User: What surface does the binder cover on this target, a DUF4329 domain-containing protein from Pseudomonas?

Target sequence: MDDSTLDTPRPYSTLVPTLSPAFISADDAAVYAHDLIGNQREEEFGGFILSKDHQYFATIPQNSEGTLFRPADVLSLGANGDILPPEGYAIEGLYHSHTVFAHPLNLSDEERALQDNFFSMMDLRTAISFRHNYGRFYLSNPDGSLLCYVSSDSQLERASIACGLSGGGGVSLG

Starting 82-residue minibinder: SIISLEPFSREVMEQILEILLEMREGRIVFLVRVEEEEEEEGEEAASAFSARARRISRDGPSELAQKAIEFLIKQLLKMMNQ

Here is the predicted structure of the unmutated complex.
């Protein structure tokens, strides 16, 4: 077959995850996934929020491996490393959960709670990597809360280094 | 989320700081918040506690989230200064 069809439609994920019922918003779908995760806090779960025809869906939470969630276990990667949507859907966001699993022995209860129940540095690095592709990042926490950070290029660029960082790489919002 | 000792470039660290500053100013939404119990009486409080679809649209970051944001900013600034 001729491979000169380089202008073919964008490929779709070869993984076809199971979806939630339809919801009227991305946030409602994320709450559904959060509820399914429930008290399952010994392993990390994750998935995506998808849309089709003004309806929103959560992929059913999947565990990758312990305290690791790999988005590529849920939706396939394309040749450029981007996550591919299922056919007919758009990706609206990424969600995952945190565990209450082992922490360094020298952490106080408060320090453990801070780390268990908020985005990690790696979570934020992931948000930076995918902010142009989809803008909603949800975290389901062991304390029962569900957080959402909504990424925006203009708002990311407008953030300033308000903490007085000197010399080392201050970045002003324009 | 994974705990990894991957080095962060300075550009990435600066972008993470921008996100954290936006979060501190309220660009983070608590879609579900589990209050410590029974701020209200009886059945209504128990029902509110067990409700799965509530949003907390008017609340800024919880006290824990504020502390987490400040903790991460401190860690990041330490990494950027050394």
């Amino acid at each position: 077959m001729d491979d000169s069809t380089l202008d073919t439609p964008r490929p779709y994920s070869t993984l076809v995850p199971t979806l939630s019922p339809a919801f009227i918003s991305a946030d409602d779908a994320a709450v559904y996934a959060h509820d399914l995760i429930g008290n399952q806090r010994e392993e990390e779960f994750g998935g995506f929020i998808l849309s089709k025809d003004h309806q929103y869906f959560a992929t059913i939470p999947q565990n990758s491996e312990g305290t690791l969630f790999r988005p590529a276990d849920v939706l396939s990667l394309g040749a450029n490393g981007d996550i591919l949507p299922p056919e007919g859907y758009a990706i609206e966001g990424l969600y995952h959960s945190h565990t209450v699993f082992a922490h360094p022995l020298n952490l106080s209860d408060e320090e453990r709670a801070l780390q268990d129940n908020f985005f990690s540095m790696m979570d934020l690095r992931t948000a930076i990597s995918f902010r142009h592709n989809y803008g909603r990042f949800y975290l389901s926490n062991p304390d029962g809360s569900l957080l959402c950070y909504v990424s925006s290029d203009s708002q990311l660029e407008r953030a300033s280094i308000a903490c007085g960082l000197s010399g080392g790489g201050g970045v002003s919002l324009g | 989320s994974i705990i990894s000792l991957e080095p962060f470039s300075r550009e990435v660290m600066e972008q993470i700081l921008e996100i954290l500053l936006e979060m501190r100013e309220g660009r983070i939404v608590f879609l579900v918040r589990v209050e410590e119990e029974e701020e209200e009486e009886g059945e209504e409080a128990a029902s509110a506690f067990s409700a799965r679809a509530r949003r907390i649209s008017r609340d800024g970051p919880s006290e824990l989230a504020q502390k987490a944001i400040e903790f991460l900013i401190k860690q990041l600034l330490k990494m950027m200064n050394q």

Reply: It covers a largely hydrophobic patch, including target L114, F118, M121, L124 and I128, and the strand edge from L146 to Y149. All structures and binding outcomes here are computed, not measured.

User: The first trial is E14A/R27H. Binder E14, in the first helix, makes no lasting contact; loop residue R27 grazes target Y149, V150 and S152. Keep or drop?

Reply: Either way; predicted binding hardly shifts, so the start remains the working design. H27 meets target Y149 and hydrogen-bonds to the V150 backbone, without evident benefit.

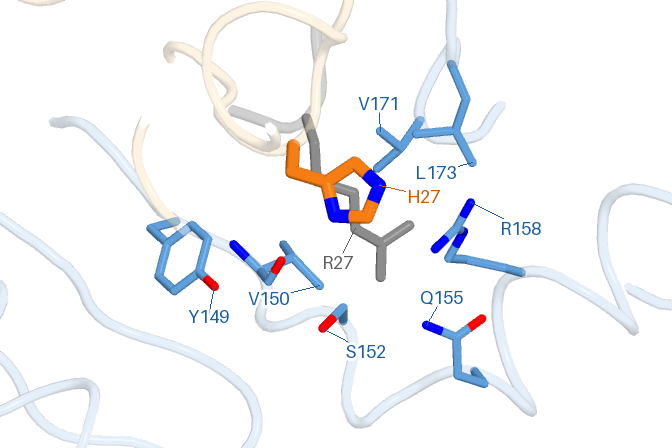
R27H near target Y149, V150 and S152, with the old side chain gray, the new one orange and target residues blue. Each close-up shows one of several predicted models, with close polar atoms joined by dashes; the text counts only contacts that most of the models share.

User: L21W/R55Q changes first-helix and second-strand residues that don't engage the target. Is binding increased, decreased or unchanged?

Reply: Essentially unchanged in the prediction, and neither is kept. The binder shifts, but both positions stay off the interface, probably explaining the tolerance.

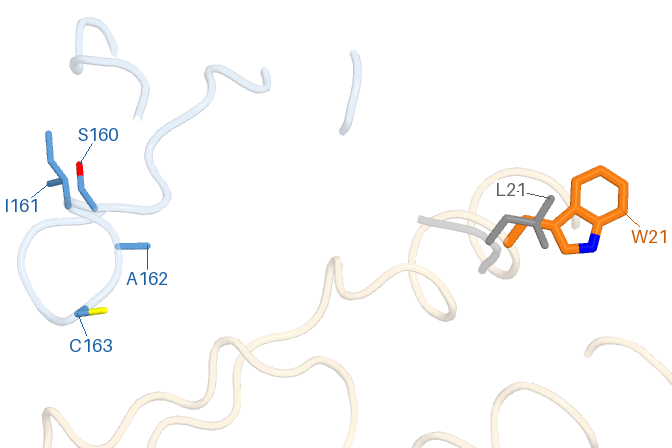
L21W near target I161 and A162.

User: In I2F/V12E, loop residue I2 lacks a partner, and first-helix V12 brushes target R125 and I128. Tighter, looser or the same?

Reply: Tighter, as modelled; this becomes the working design. F2 rests on target P71, while E12 lies against I128 and forms a salt bridge with R125. Added burial and charge pairing could each help.

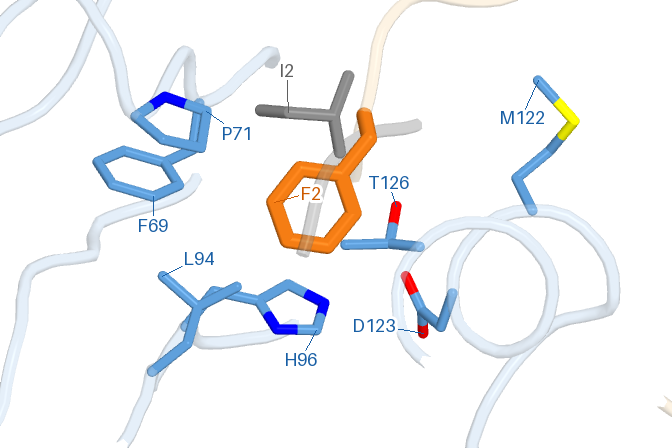
I2F near target F69 and P71, with the old binder laid onto the new pose.

User: What happens with S1A/L76Y? Binder S1 shares a backbone hydrogen bond with target F69; second-helix L76 skims target M121.

Reply: Predicted binding gets much weaker, so both are discarded. A1 only grazes target S120, and Y76 finds no partner. The N-terminus may have lost an anchor, though tyrosine's bulk could also matter.

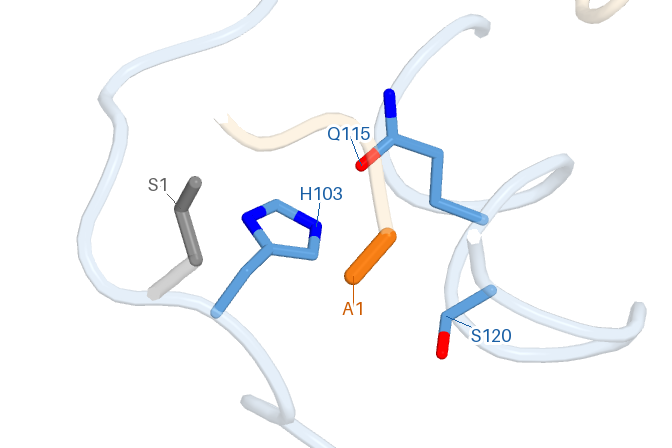
S1A near target H103, Q115 and S120, with the old binder laid onto the new pose.

User: Does E6W/E22A/A68I diminish binding? Loop residue E6 hydrogen-bonds through its backbone to target R125, first-helix E22 bonds to target Y149, and second-helix A68 touches target F118.

Reply: Yes, the prediction is weaker, and the working design stands. Both hydrogen bonds disappear. I68 reaches target A113, L114 and F118, but its bulk may displace the helix, since binder L64 and A65 lose their former contacts.

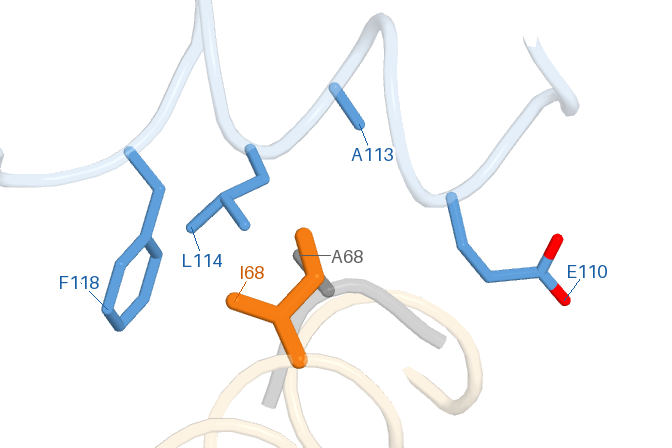
A68I beside target A113, L114 and F118.

User: Is F30I/M79P deleterious? First-strand F30 leans on target L147; second-helix M79 is off the interface.

Reply: No, it is predicted to be about neutral, and is not adopted. I30 only brushes target L146 and L147, and P79 stays clear, suggesting the ring is dispensable in this pose.

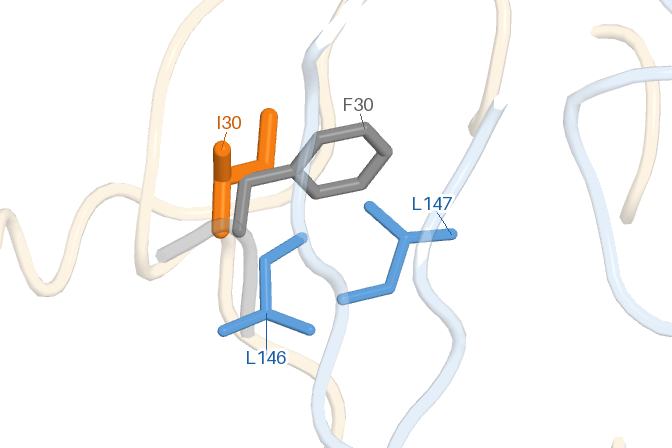
F30I beside target L146 and L147.

User: Keep or drop I16E/L20F/K67R? In the first helix, I16 contacts target M121, L124 and I128, and L20 contacts L124. Second-helix K67 forms a salt bridge with target E110.

Reply: Drop it; predicted binding suffers badly. No reliable placement emerges, so new contacts are unknown. Burying a charge and a larger ring against hydrophobic residues is a plausible cause.

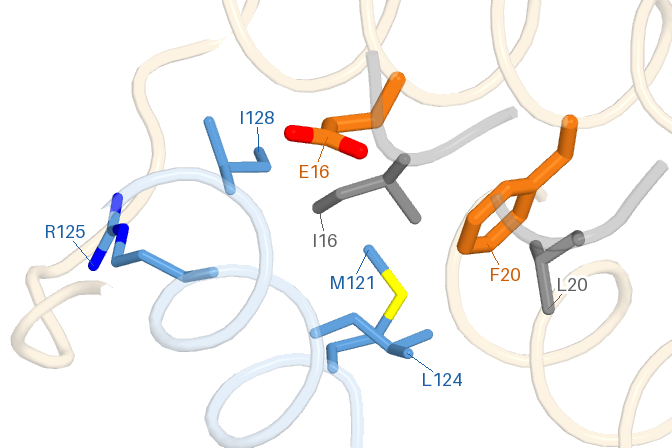
I16E/L20F near target M121, L124 and I128, with the variant laid onto the earlier pose.

User: How would you classify F8E/E18D? Loop residue F8 covers target M121, M122 and R125; first-helix E18 pairs with target R131.

Reply: Predicted binding is decreased, so neither stays. Both positions lose contact as the binder moves. Glutamate probably suits the methionines poorly, and the shorter aspartate may not reach the arginine.

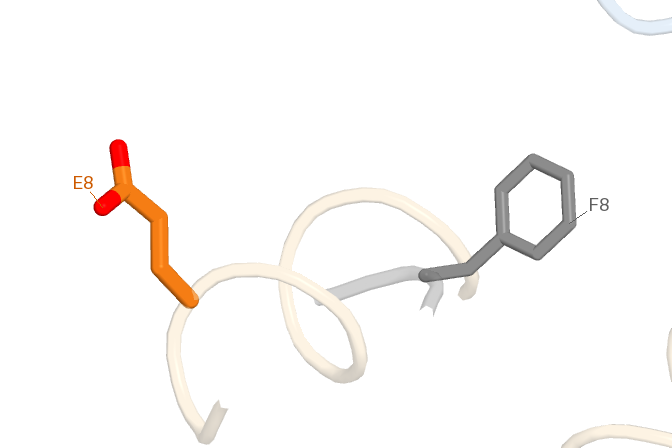
F8E, with the old binder laid onto the new pose and no target residue near enough to draw.

User: Your verdict on I28L/L31V/A65D? Loop residue I28 touches target F118 and F119. First-strand L31 contacts target D27, Y138, L146 and C148, pairing backbones with L146. Second-helix A65 meets target F118.

Reply: Tighter in the prediction, making this the working design. L28 moves to target Y149 and S152 and pairs backbones with V150. Binder V31 meets target L147, while D65 stays on F118. Binder V29 now covers F118, and binder F30 pairs with target C148. The strand seems to slip into a better-fitting register, though no single mutation can be credited.

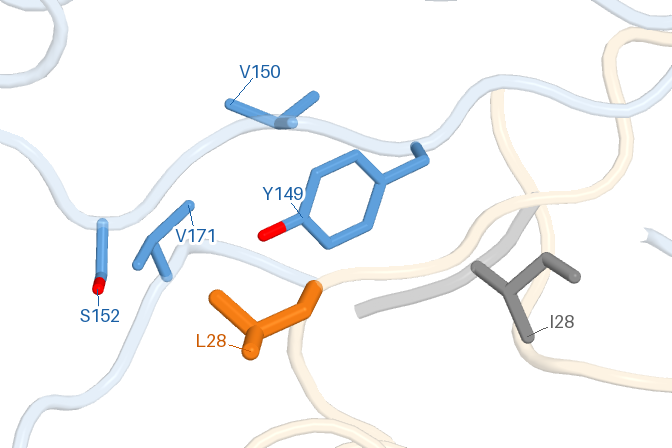
I28L near target Y149, V150 and S152, with the old binder laid onto the new pose.

User: What happens with I3L/I56A/K67R? Loop residue I3 touches target L68, second-strand I56 touches target D28 and V31, and binder K67 contacts target E110 and L114.

Reply: Predicted binding weakens, and the variant is set aside. L3 barely reaches target L68, A56 loses contact, and R67 keeps the E110 salt bridge but leaves L114. Binder L28 also loses its backbone bond, suggesting a loosened strand.

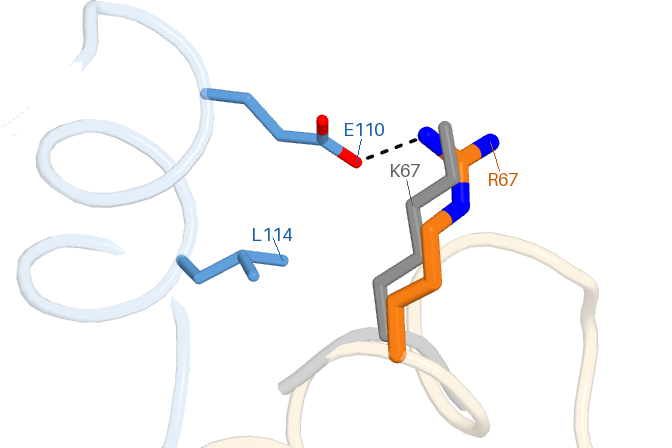
K67R beside target E110 and L114.

User: Is binding diminished by I16M/M23E/F71Y? Binder I16 sits on target M121, L124 and I128, first-helix M23 on target F118 and Y149, and second-helix F71 on target Q115.

Reply: Yes, sharply in the prediction, so none is kept. M16 trades target I128 for R125, Y71 touches L114 and hydrogen-bonds to Q115, and E23 disengages. A charge replacing methionine between aromatic rings is a likely culprit.

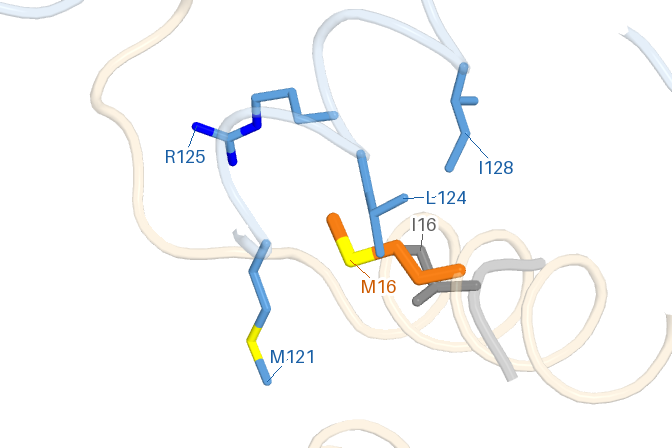
I16M among target M121, L124, R125 and I128.

User: Is I3L/K67R alone deleterious? Again, binder I3 starts on target L68, and binder K67 on target E110 and L114.

Reply: Yes, it is predicted to be strongly deleterious, and is rejected. L3 disengages, and R67 again holds target E110 without L114. Side-chain shape may matter even when chemistry is conserved. The contacts don't explain why the loss was smaller with I56A included.

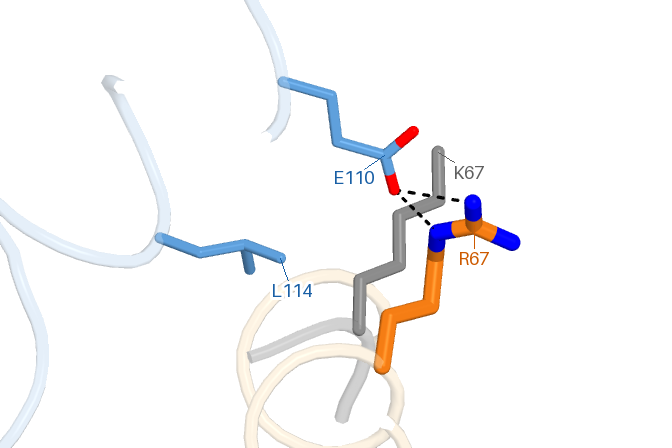
K67R near target E110 and L114.

User: Keep or drop F8A/I19V/L72V? Binder F8 covers target M121, M122 and R125, first-helix I19 meets target I128 and Y149, and second-helix L72 meets target F118 and M121.

Reply: Drop it; predicted binding falls steeply. A8 just grazes target R125, V19 retains only Y149, and V72 only F118. Shrinking all three probably leaves the hydrophobic patch underfilled.

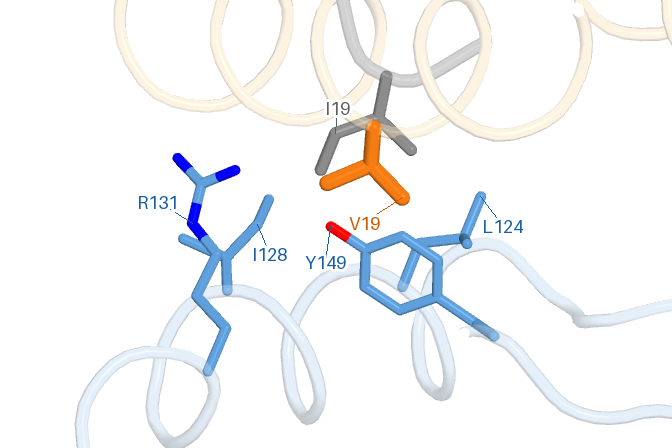
I19V near target I128 and Y149.

User: How would you classify E6F/L20D/L64I? Binder E6 bonds through its backbone to target R125, binder L20 touches target L124, and second-helix L64 touches target L114.

Reply: Greatly decreased in the prediction, and not carried forward. The binder has no dependable placement. Aspartate facing target L124 is suspect, though the other mutations may contribute.

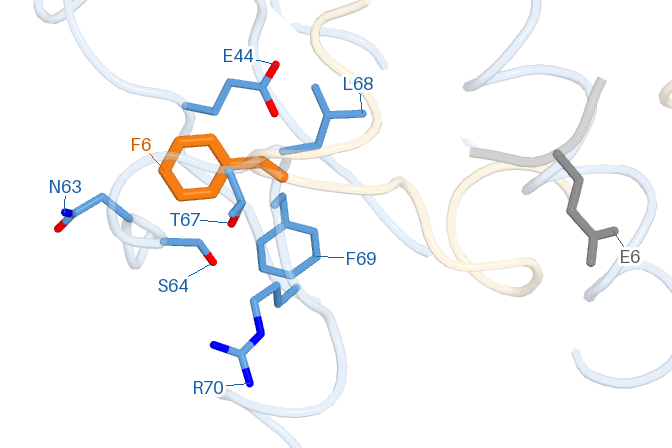
E6F near target L68, F69 and R70, with the variant laid onto the earlier pose.

User: Tighter, looser or the same for S50D/I56A? Loop residue S50 has no partner; binder I56 rests on target D28 and V31.

Reply: Looser, as modelled, so the working design stays. Neither new residue engages the target, and binder L28 loses its hold. Removing isoleucine's contacts is the simpler explanation, although the added charge could matter.

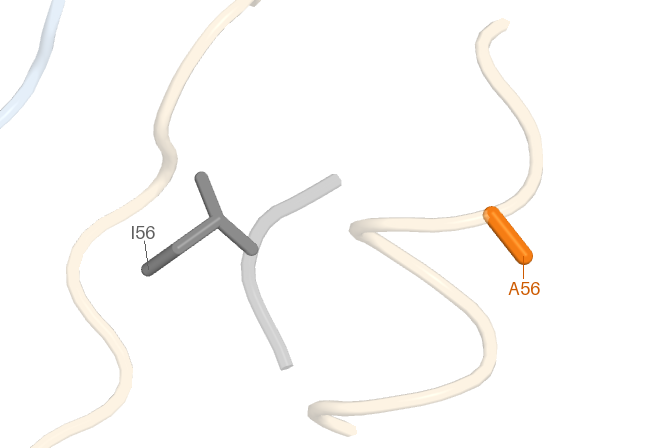
I56A, with the old binder laid onto the new pose and no target residue within drawing range.

User: What happens with S4N/F8N/V32Q? Loop residue S4 hydrogen-bonds to target R125, and binder F8 covers target M121, M122 and R125. First-strand V32 contacts target D27 and L146, pairing backbones with L146.

Reply: Predicted binding gets far weaker, and all three are dropped. N4 merely brushes target M122, while N8 and Q32 detach. Polar amides seem poor substitutes for these hydrophobic anchors.

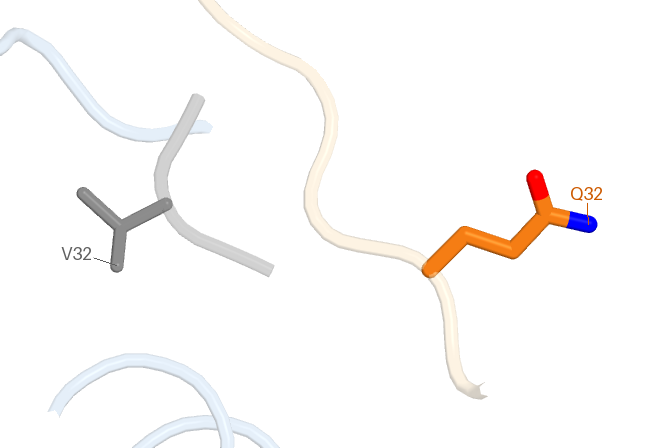
V32Q, with the old binder laid onto the new pose and no target residue close enough to show.

User: Which design is best overall, and what does this target want?

Reply: The best carries I2F/V12E/I28L/L31V/A65D. Its interface is confidently modelled, and it is predicted to bind far better than the start.

Final sequence: SFISLEPFSREEMEQILEILLEMREGRLVFVVRVEEEEEEEGEEAASAFSARARRISRDGPSELDQKAIEFLIKQLLKMMNQ

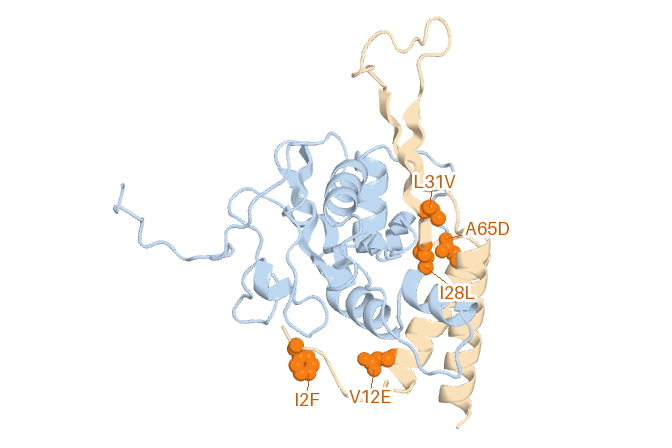
The final complex, with the target pale blue, the binder pale orange and side chains differing from the start as orange spheres.

The predictions favor hydrophobic coverage of the target's helical patch: phenylalanine at binder position 8, isoleucine at 16 and 19, leucine at 20 and 72, methionine at 23, and a small alanine at 68. They also favor binder L28, F30 and V32 pairing backbones with target V150, C148 and L146, with binder I3 and I56 supplying flanking contacts. At the rim, binder E12 suits target R125, and binder K67 suits target E110 and L114.

They disfavor charged or polar residues at binder positions 8, 16, 20, 23 and 32, and shrinking the hydrophobic anchors. Because mutations came in groups, these preferences are inferences, and even conservative swaps deserve caution.